# A nanobody against a DUF2007 domain-containing protein

The target was a DUF2007 domain-containing protein from Prolixibacteraceae, possibly a single domain of the full protein.

Target sequence: MNDHGKIVELYSGDEVTIQHLKQELEAAGIATMLKDGFNQGNAAGFVGGTPSVVELLVNEKDLLRAQEILKTIQGA

The binder was a nanobody (VHH) of 125 residues.

Starting sequence: QVQLQESGGGTVQPGGSLKLSCSAAPEIARLFSIMGWFRQAPGQEREFVAGIILLGGKTYYADSVKGRFTISRDNAMNAVYLQMNSVKAEDTAVYYCAARYSLTPSPRPEKYNYWGQGTQVTVSS

Computed backbone of the complex, before any changes:
Amino acid sequence: MNDHGKIVELYSGDEVTIQHLKQELEAAGIATMLKDGFNQGNAAGFVGGTPSVVELLVNEKDLLRAQEILKTIQGA
Amino acid sequence: QVQLQESGGGTVQPGGSLKLSCSAAPEIARLFSIMGWFRQAPGQEREFVAGIILLGGKTYYADSVKGRFTISRDNAMNAVYLQMNSVKAEDTAVYYCAARYSLTPSPRPEKYNYWGQGTQVTVSS
Repeated sequence: MNDHGKIVELYSGDEVTIQHLKQELEAAGIATMLKDGFNQGNAAGFVGGTPSVVELLVNEKDLLRAQEILKTIQGA
Repeated sequence: QVQLQESGGGTVQPGGSLKLSCSAAPEIARLFSIMGWFRQAPGQEREFVAGIILLGGKTYYADSVKGRFTISRDNAMNAVYLQMNSVKAEDTAVYYCAARYSLTPSPRPEKYNYWGQGTQVTVSS
């Protein structure tokens, strides 16, 4: 990816979880932004999903690093 | 734009089965956290069918297909599949593969970053 200005969603969830992830990403040198989201629990089969309240955004240039960090936190 | 390639569409009788495939080039597939399937029948909005979180393989389904359709992935091929069993006339639609960067599942089409061109599934009565 060569688009240095594009901001993309990395994760969405409740504010407490988002603030924790934001702090972890920023400690790794990744700038983040927050945006109010919408609830997304209505599709059938979203067992255990929480409604998205806040979106955690990163610059696309940092997307791969940010995803790897979150995967390590969430499922490593 | 990243290209996803669907295949496997066609005509199937009610009660029958069909398997759809979707693939992406390995270098672009590393960007995806979630892949899924949507469908659109004439005169209707594009609707969520099934999704899979690539890390860990957790799956999600629309109520209308739960128990009949199964989404799966091939880790080696960067591909996902939709096994359609016990098909009904209302399953007739163009089926689209979609992918998103976010690690959070969504049933909303506007949240997906990449789309295939679609493959027609027709359930003949």

All structures and binding outcomes described here were computed, and none was measured. Residues are numbered sequentially along each chain, not by an antibody scheme.

The site combined a strand, running through target V8 to S12, with a helical surface bearing target L63, Q67, L70 and K71. Target E9, E55 and E60 supplied negative charge. The nanobody's CDR3 loop lay along the strand, CDR1 hydrogen-bonded to target Q67, and CDR2 reached target K71. The starting pose also touched a separate patch around target F46.

## 1. T104D

Applied to the starting binder, T104D was predicted to be highly detrimental to binding. In CDR3, T104 had hydrogen-bonded to the backbone of target S12, whereas the aspartate variant could not be placed reliably on the target. Aspartate carries a charge and cannot donate a hydrogen bond as a hydroxyl does, which may have made it a poor partner for that backbone. The starting design remained the running best.

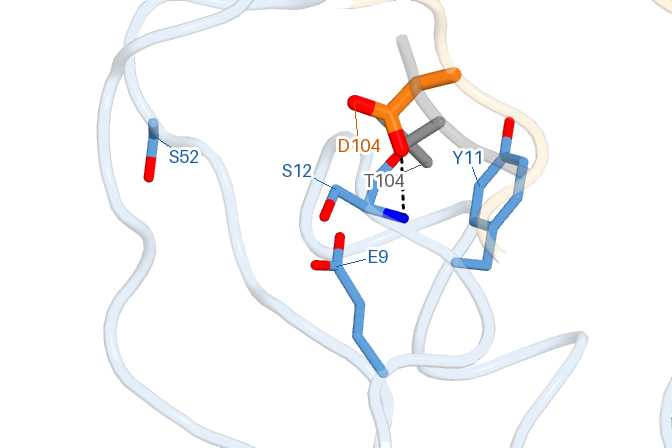
T104D near target E9, Y11 and S12, with the old side chain in gray, the new one in orange and target residues in blue. The close-ups each come from a single predicted structure, whose polar contacts are dashed; the text goes by what most predictions agree on, which may be fewer bonds.

## 2. L31P, Y101P, S102R and R108G

When L31P, Y101P, S102R and R108G were tried together, modelled binding dropped sharply. The backbones of L31 in CDR1 and Y101 in CDR3 had hydrogen-bonded to target Q67, while the tyrosine side chain met target V8, L63 and E60. Binder S102 had bonded to target E9 and the backbone of target L10, and binder R108 had no regular partner.

No dependable pose emerged, and the edits were discarded. Prolines could have distorted the bonding backbone, or arginine could have crowded the strand, but the causes could not be separated.

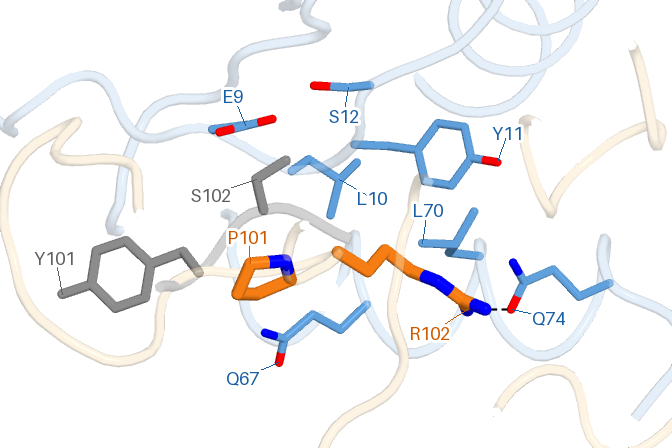
S102R and Y101P, with target E9, L10, Y11, S12 and Q67.

## 3. P107G

The predicted affinity of the P107G variant, set against the running best, came out about even. This CDR3 proline had rested against target A43 and F46. Glycine gave up that packing, while binder K111 gained a salt bridge to target E9. Either the packing mattered little or the new charge pair offset its loss. The edit was not carried forward.

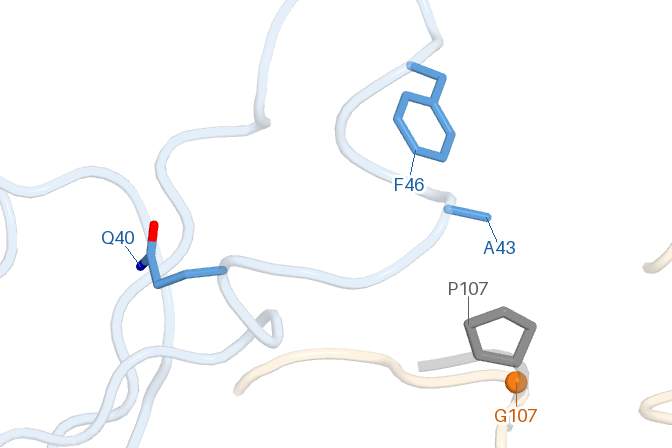
P107G beside target Q40, A43 and F46.

## 4. P105G

Calculations indicated that P105G strongly disfavored complex formation. In CDR3, P105 had also lain against target F46, but this time glycine left the binding pose uncertain. Proline restricts a backbone and glycine frees it, so the edit may have loosened the loop immediately beside its strand-binding segment. The running best was unchanged.

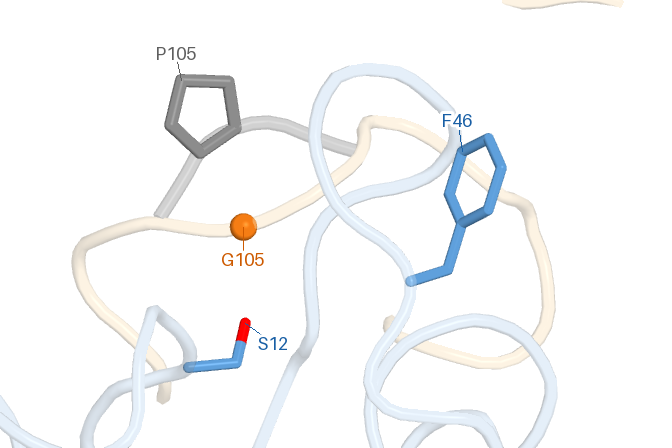
P105G beside target S12 and F46.

## 5. Y101I, S106A, P107Y and R108W

Under the CDR3 edits Y101I, S106A, P107Y and R108W, the modelled interface became weaker. Binder Y101 had spanned target V8 and L63, and binder P107 had met target A43 and F46. Binder S106 had only grazed that phenylalanine, and the arginine had no lasting contact.

The new pose was too uncertain to assign contacts. Losing the ring at position 101 and adding bulk farther along the loop were both plausible costs. None of the edits was kept.

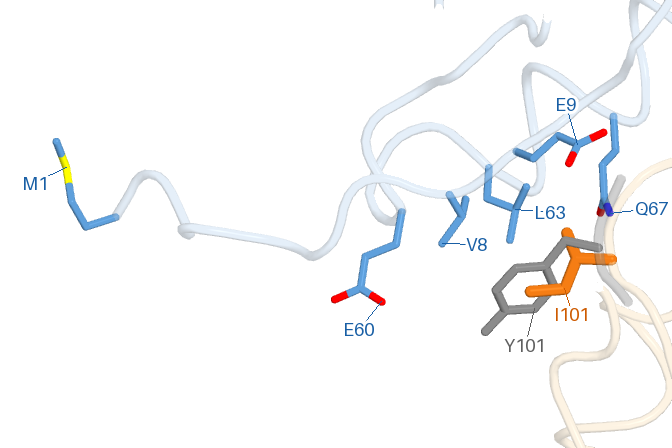
Y101I among target V8, E9, E60, L63 and Q67.

## 6. L31R, T104S, P105F and P107S

Applied together, L31R, T104S, P105F and P107S were predicted to benefit binding. In CDR1, R31 preserved leucine's backbone hydrogen bond to target Q67, and added a salt bridge to target E60 and packing against target L63 and L64. Arginine suits such a surface because its aliphatic stem can cover leucines while its tip reaches a carboxylate.

In CDR3, S104 kept the bond to the backbone of target S12 and also packed against that residue. Binder F105 and S107 lost the prolines' contacts with the target F46 patch, the pose shifted, and binder K111 gained a salt bridge to target E9. The new arginine was a likely contributor, although no edit was isolated. This variant became the running best.

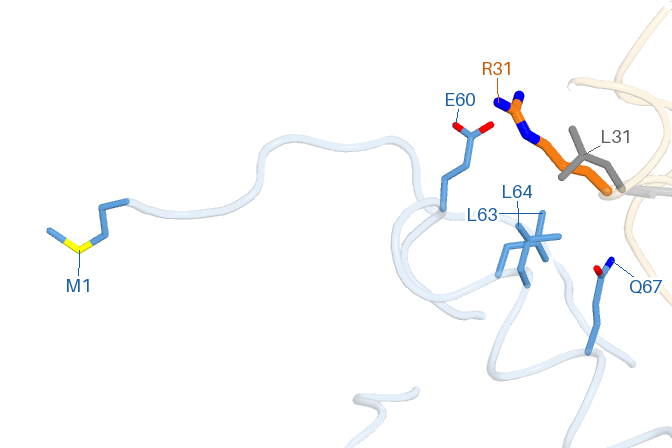
L31R with target E60, L63, L64 and Q67.

## 7. S33N

When S33N was tried, binding fell steeply in the model. In CDR1, S33 had hydrogen-bonded to target Q67, and with asparagine no reliable pose was found. Because the backbones of binder R31 and Y101 converged on the same glutamine, there may have been little room for a longer side chain. Serine was retained.

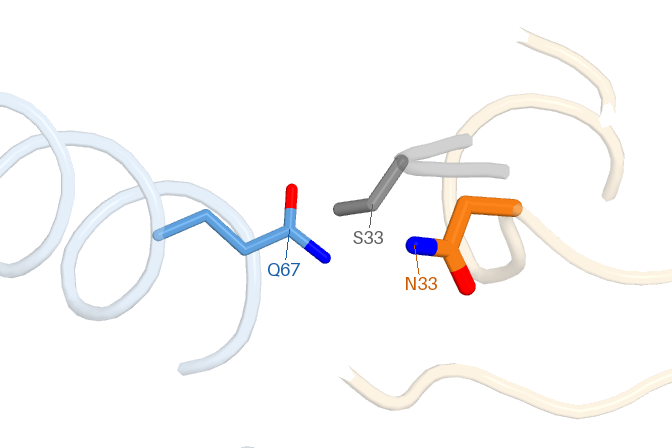
S33N beside target Q67.

## 8. Y101R and N113D

The computed affinity of the variant carrying Y101R and N113D came out far behind the running best. In CDR3, R101 still touched target V8 and L63, kept the backbone bond to target Q67, and replaced tyrosine's hydrogen bond to target E60 with a salt bridge. Binder position 113 had no steady contact before or after, while binder R31 lost its packing on target L63.

These modest changes did not explain so large a decline. Arginine may have fitted less well than an aromatic ring, or D113 may have acted indirectly. Both edits were dropped.

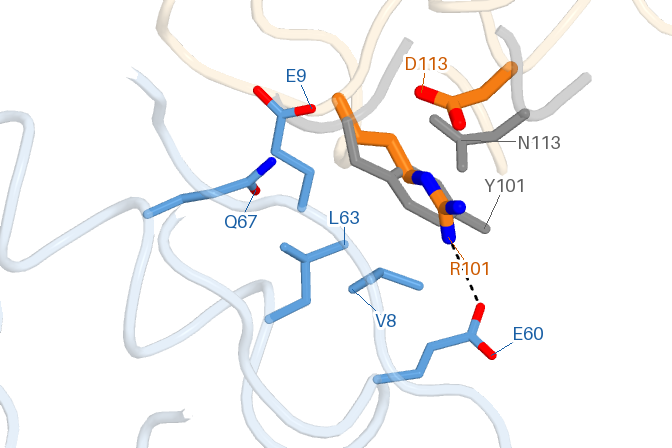
Y101R and N113D, with target V8, E9, E60, L63 and Q67.

## 9. R100Y

Calculations indicated that R100Y heavily disfavored the complex. In CDR3, R100 had formed a salt bridge with target E9, and the tyrosine variant had no well-defined placement. A neutral ring could not reproduce that charge pair, which suggested that the salt bridge helped hold the loop against the strand. Arginine stayed.

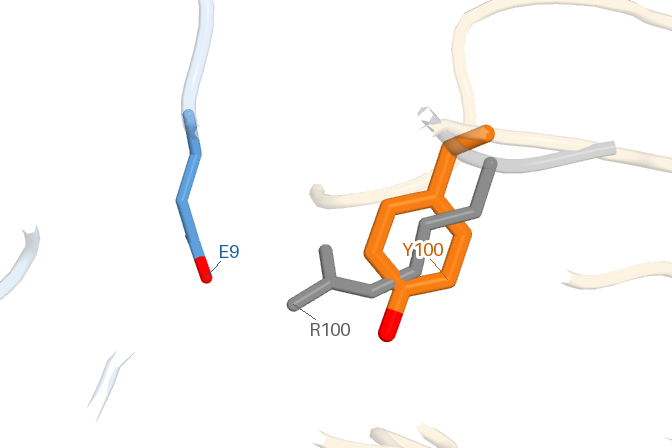
R100Y beside target E9, with the variant laid onto the earlier design's pose.

## 10. Y101T

Under Y101T, the predicted interface became weaker. Threonine kept the packing on target L63 and the backbone bond to target Q67, and found a hydrogen bond to the backbone of target E9. However, it no longer reached target V8 or E60, and binder S102 lost its bond to the backbone of target L10. The small side chain probably filled the space between strand and helix less well. The edit was set aside.

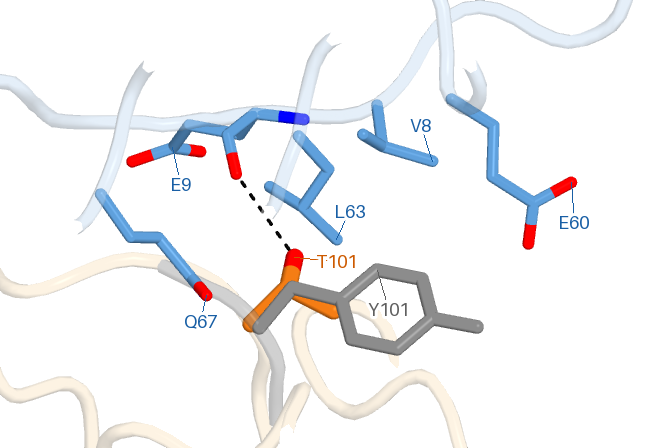
Y101T among target V8, E9, E60, L63 and Q67.

## 11. F32I

Applied to the running best, F32I was predicted to be beneficial for binding. Neither phenylalanine nor isoleucine at this CDR1 position made a persistent target contact, so the contacts offered no explanation. An effect on loop shape was conceivable, since binder R31 and S33 on either side both engaged the target. The edit was carried forward.

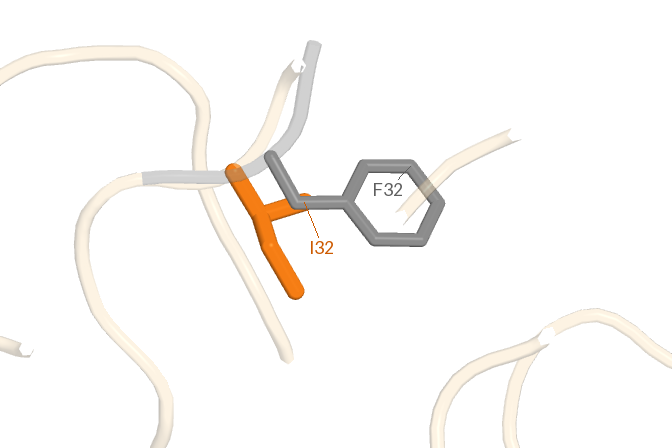
F32I, with no target residue close enough to be drawn.

## 12. I34V and L55F

With I34V and L55F tried together, modelled binding rose. In CDR2, L55 had lain against target K71, and F55 extended that contact to target G75. A flat ring can cover both a lysine's aliphatic stem and the helix surface left open by glycine. Position 34 in CDR1 had no steady target contact in either form, although an indirect contribution remained possible. Both edits entered the running best.

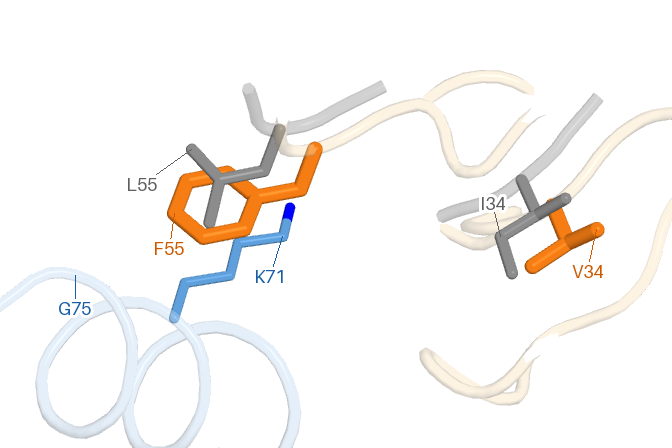
L55F and I34V, with target K71 and G75.

## 13. S33A, F55Y, Y60M and L103V

The predicted affinity of the variant combining S33A, F55Y, Y60M and L103V came out far behind the running best. Binder A33 lost serine's hydrogen bond and merely brushed target Q67. In CDR2, Y55 met target K71 but no longer G75, while position 60 had no regular contact before or after. In CDR3, V103 kept the backbone pairing with target L10 but lost leucine's packing against target Q67, L70 and K71, probably for lack of reach.

Binder R30 also lost its contact with target L64, and binder Y101 its bond to target E60. No single loss could be blamed, and all the edits were discarded.

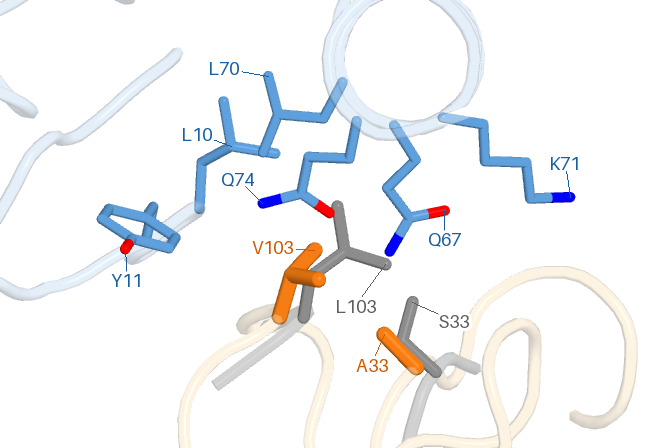
L103V and S33A, with target L10, Q67, L70 and K71.

## 14. Y101F

Calculations indicated that Y101F was roughly neutral toward complex formation. Phenylalanine lost the hydrogen bond to target E60 but preserved the packing on target V8 and L63 and the backbone bond to target Q67. Together with Y101T, this suggested that the ring mattered more than its hydroxyl. The running best kept tyrosine.

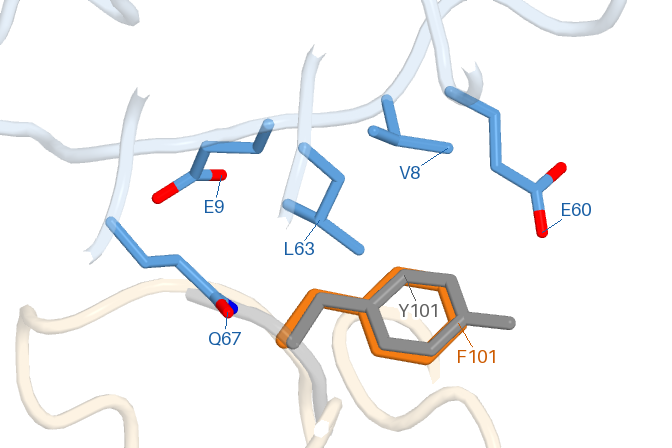
Y101F among target V8, E9, E60, L63 and Q67.

## 15. R31L, I32F, F55L and S107T

Under R31L, I32F, F55L and S107T, the computed interface became much weaker. The first three edits restored starting residues. Binder L31 kept the backbone bond to target Q67 and touched target L63, but lost the salt bridge to target E60 and the packing on target L64. Binder L55 held target K71 without reaching G75, and binder R30 also parted from target L64. Binder positions 32 and 107 remained without steady contacts.

The result supported the earlier edits as a group without apportioning credit, and the running best stood.

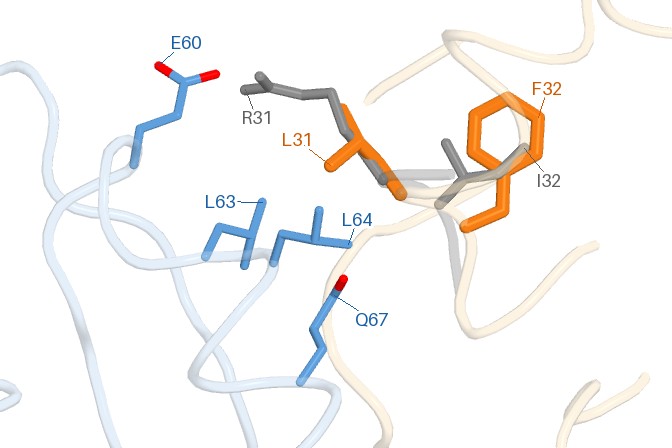
R31L and I32F, with target E60, L63, L64 and Q67.

## 16. R31K

Applied to the running best, R31K was predicted to be about neutral for binding. Lysine reproduced the salt bridge to target E60, the packing on target L64 and the backbone bond to target Q67, and also touched target L63. Either long, positively charged side chain appeared to serve at this CDR1 position. Arginine was retained.

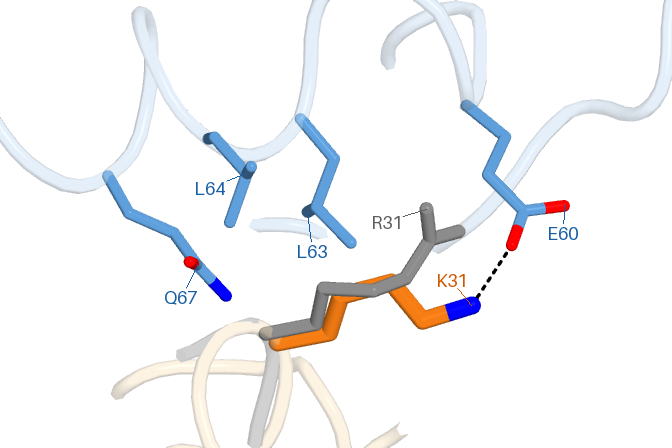
R31K with target E60, L63, L64 and Q67.

## The resulting design

The overall best was variant 12, predicted to bind far better than the starting design. It carried L31R, F32I, I34V, L55F, T104S, P105F and P107S, and its interface was modelled with confidence.

Final sequence: QVQLQESGGGTVQPGGSLKLSCSAAPEIARRISVMGWFRQAPGQEREFVAGIILFGGKTYYADSVKGRFTISRDNAMNAVYLQMNSVKAEDTAVYYCAARYSLSFSSRPEKYNYWGQGTQVTVSS

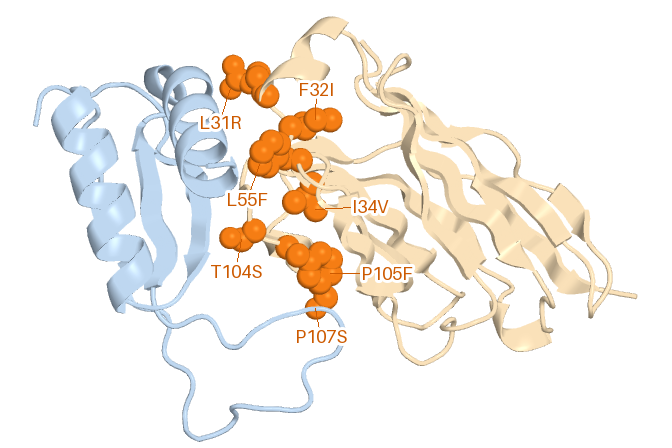
The whole final complex, with the target in pale blue, the binder in pale orange and side chains that differ from the start as orange spheres.

## What the target wanted from a binder

The predictions favored a CDR3 that followed the target strand while packing against the neighboring helix. This meant arginine at binder position 100 for target E9, an aromatic ring at 101 for target V8 and L63, and leucine at 103 to reach target Q67, L70 and K71. Small hydroxyl side chains at binder positions 102 and 104 bonded to the strand backbone. Binder K111 paired with target E55, although it was never edited.

Along the helix, the predictions favored arginine or lysine at binder position 31 for target E60 and L64, serine at 33 for target Q67, and phenylalanine at 55 for target K71 and G75. Isoleucine was preferred to phenylalanine at binder position 32 despite making no steady contact. The preferences at binder positions 55, 102 and 103, and for charge at 31, rested on combined edits and were less certain.

Packing of CDR3 on the target F46 patch appeared dispensable. The predictions argued against glycine at binder position 105, aspartate at 104, asparagine at 33, tyrosine at 100, and giving up the aromatic ring at 101.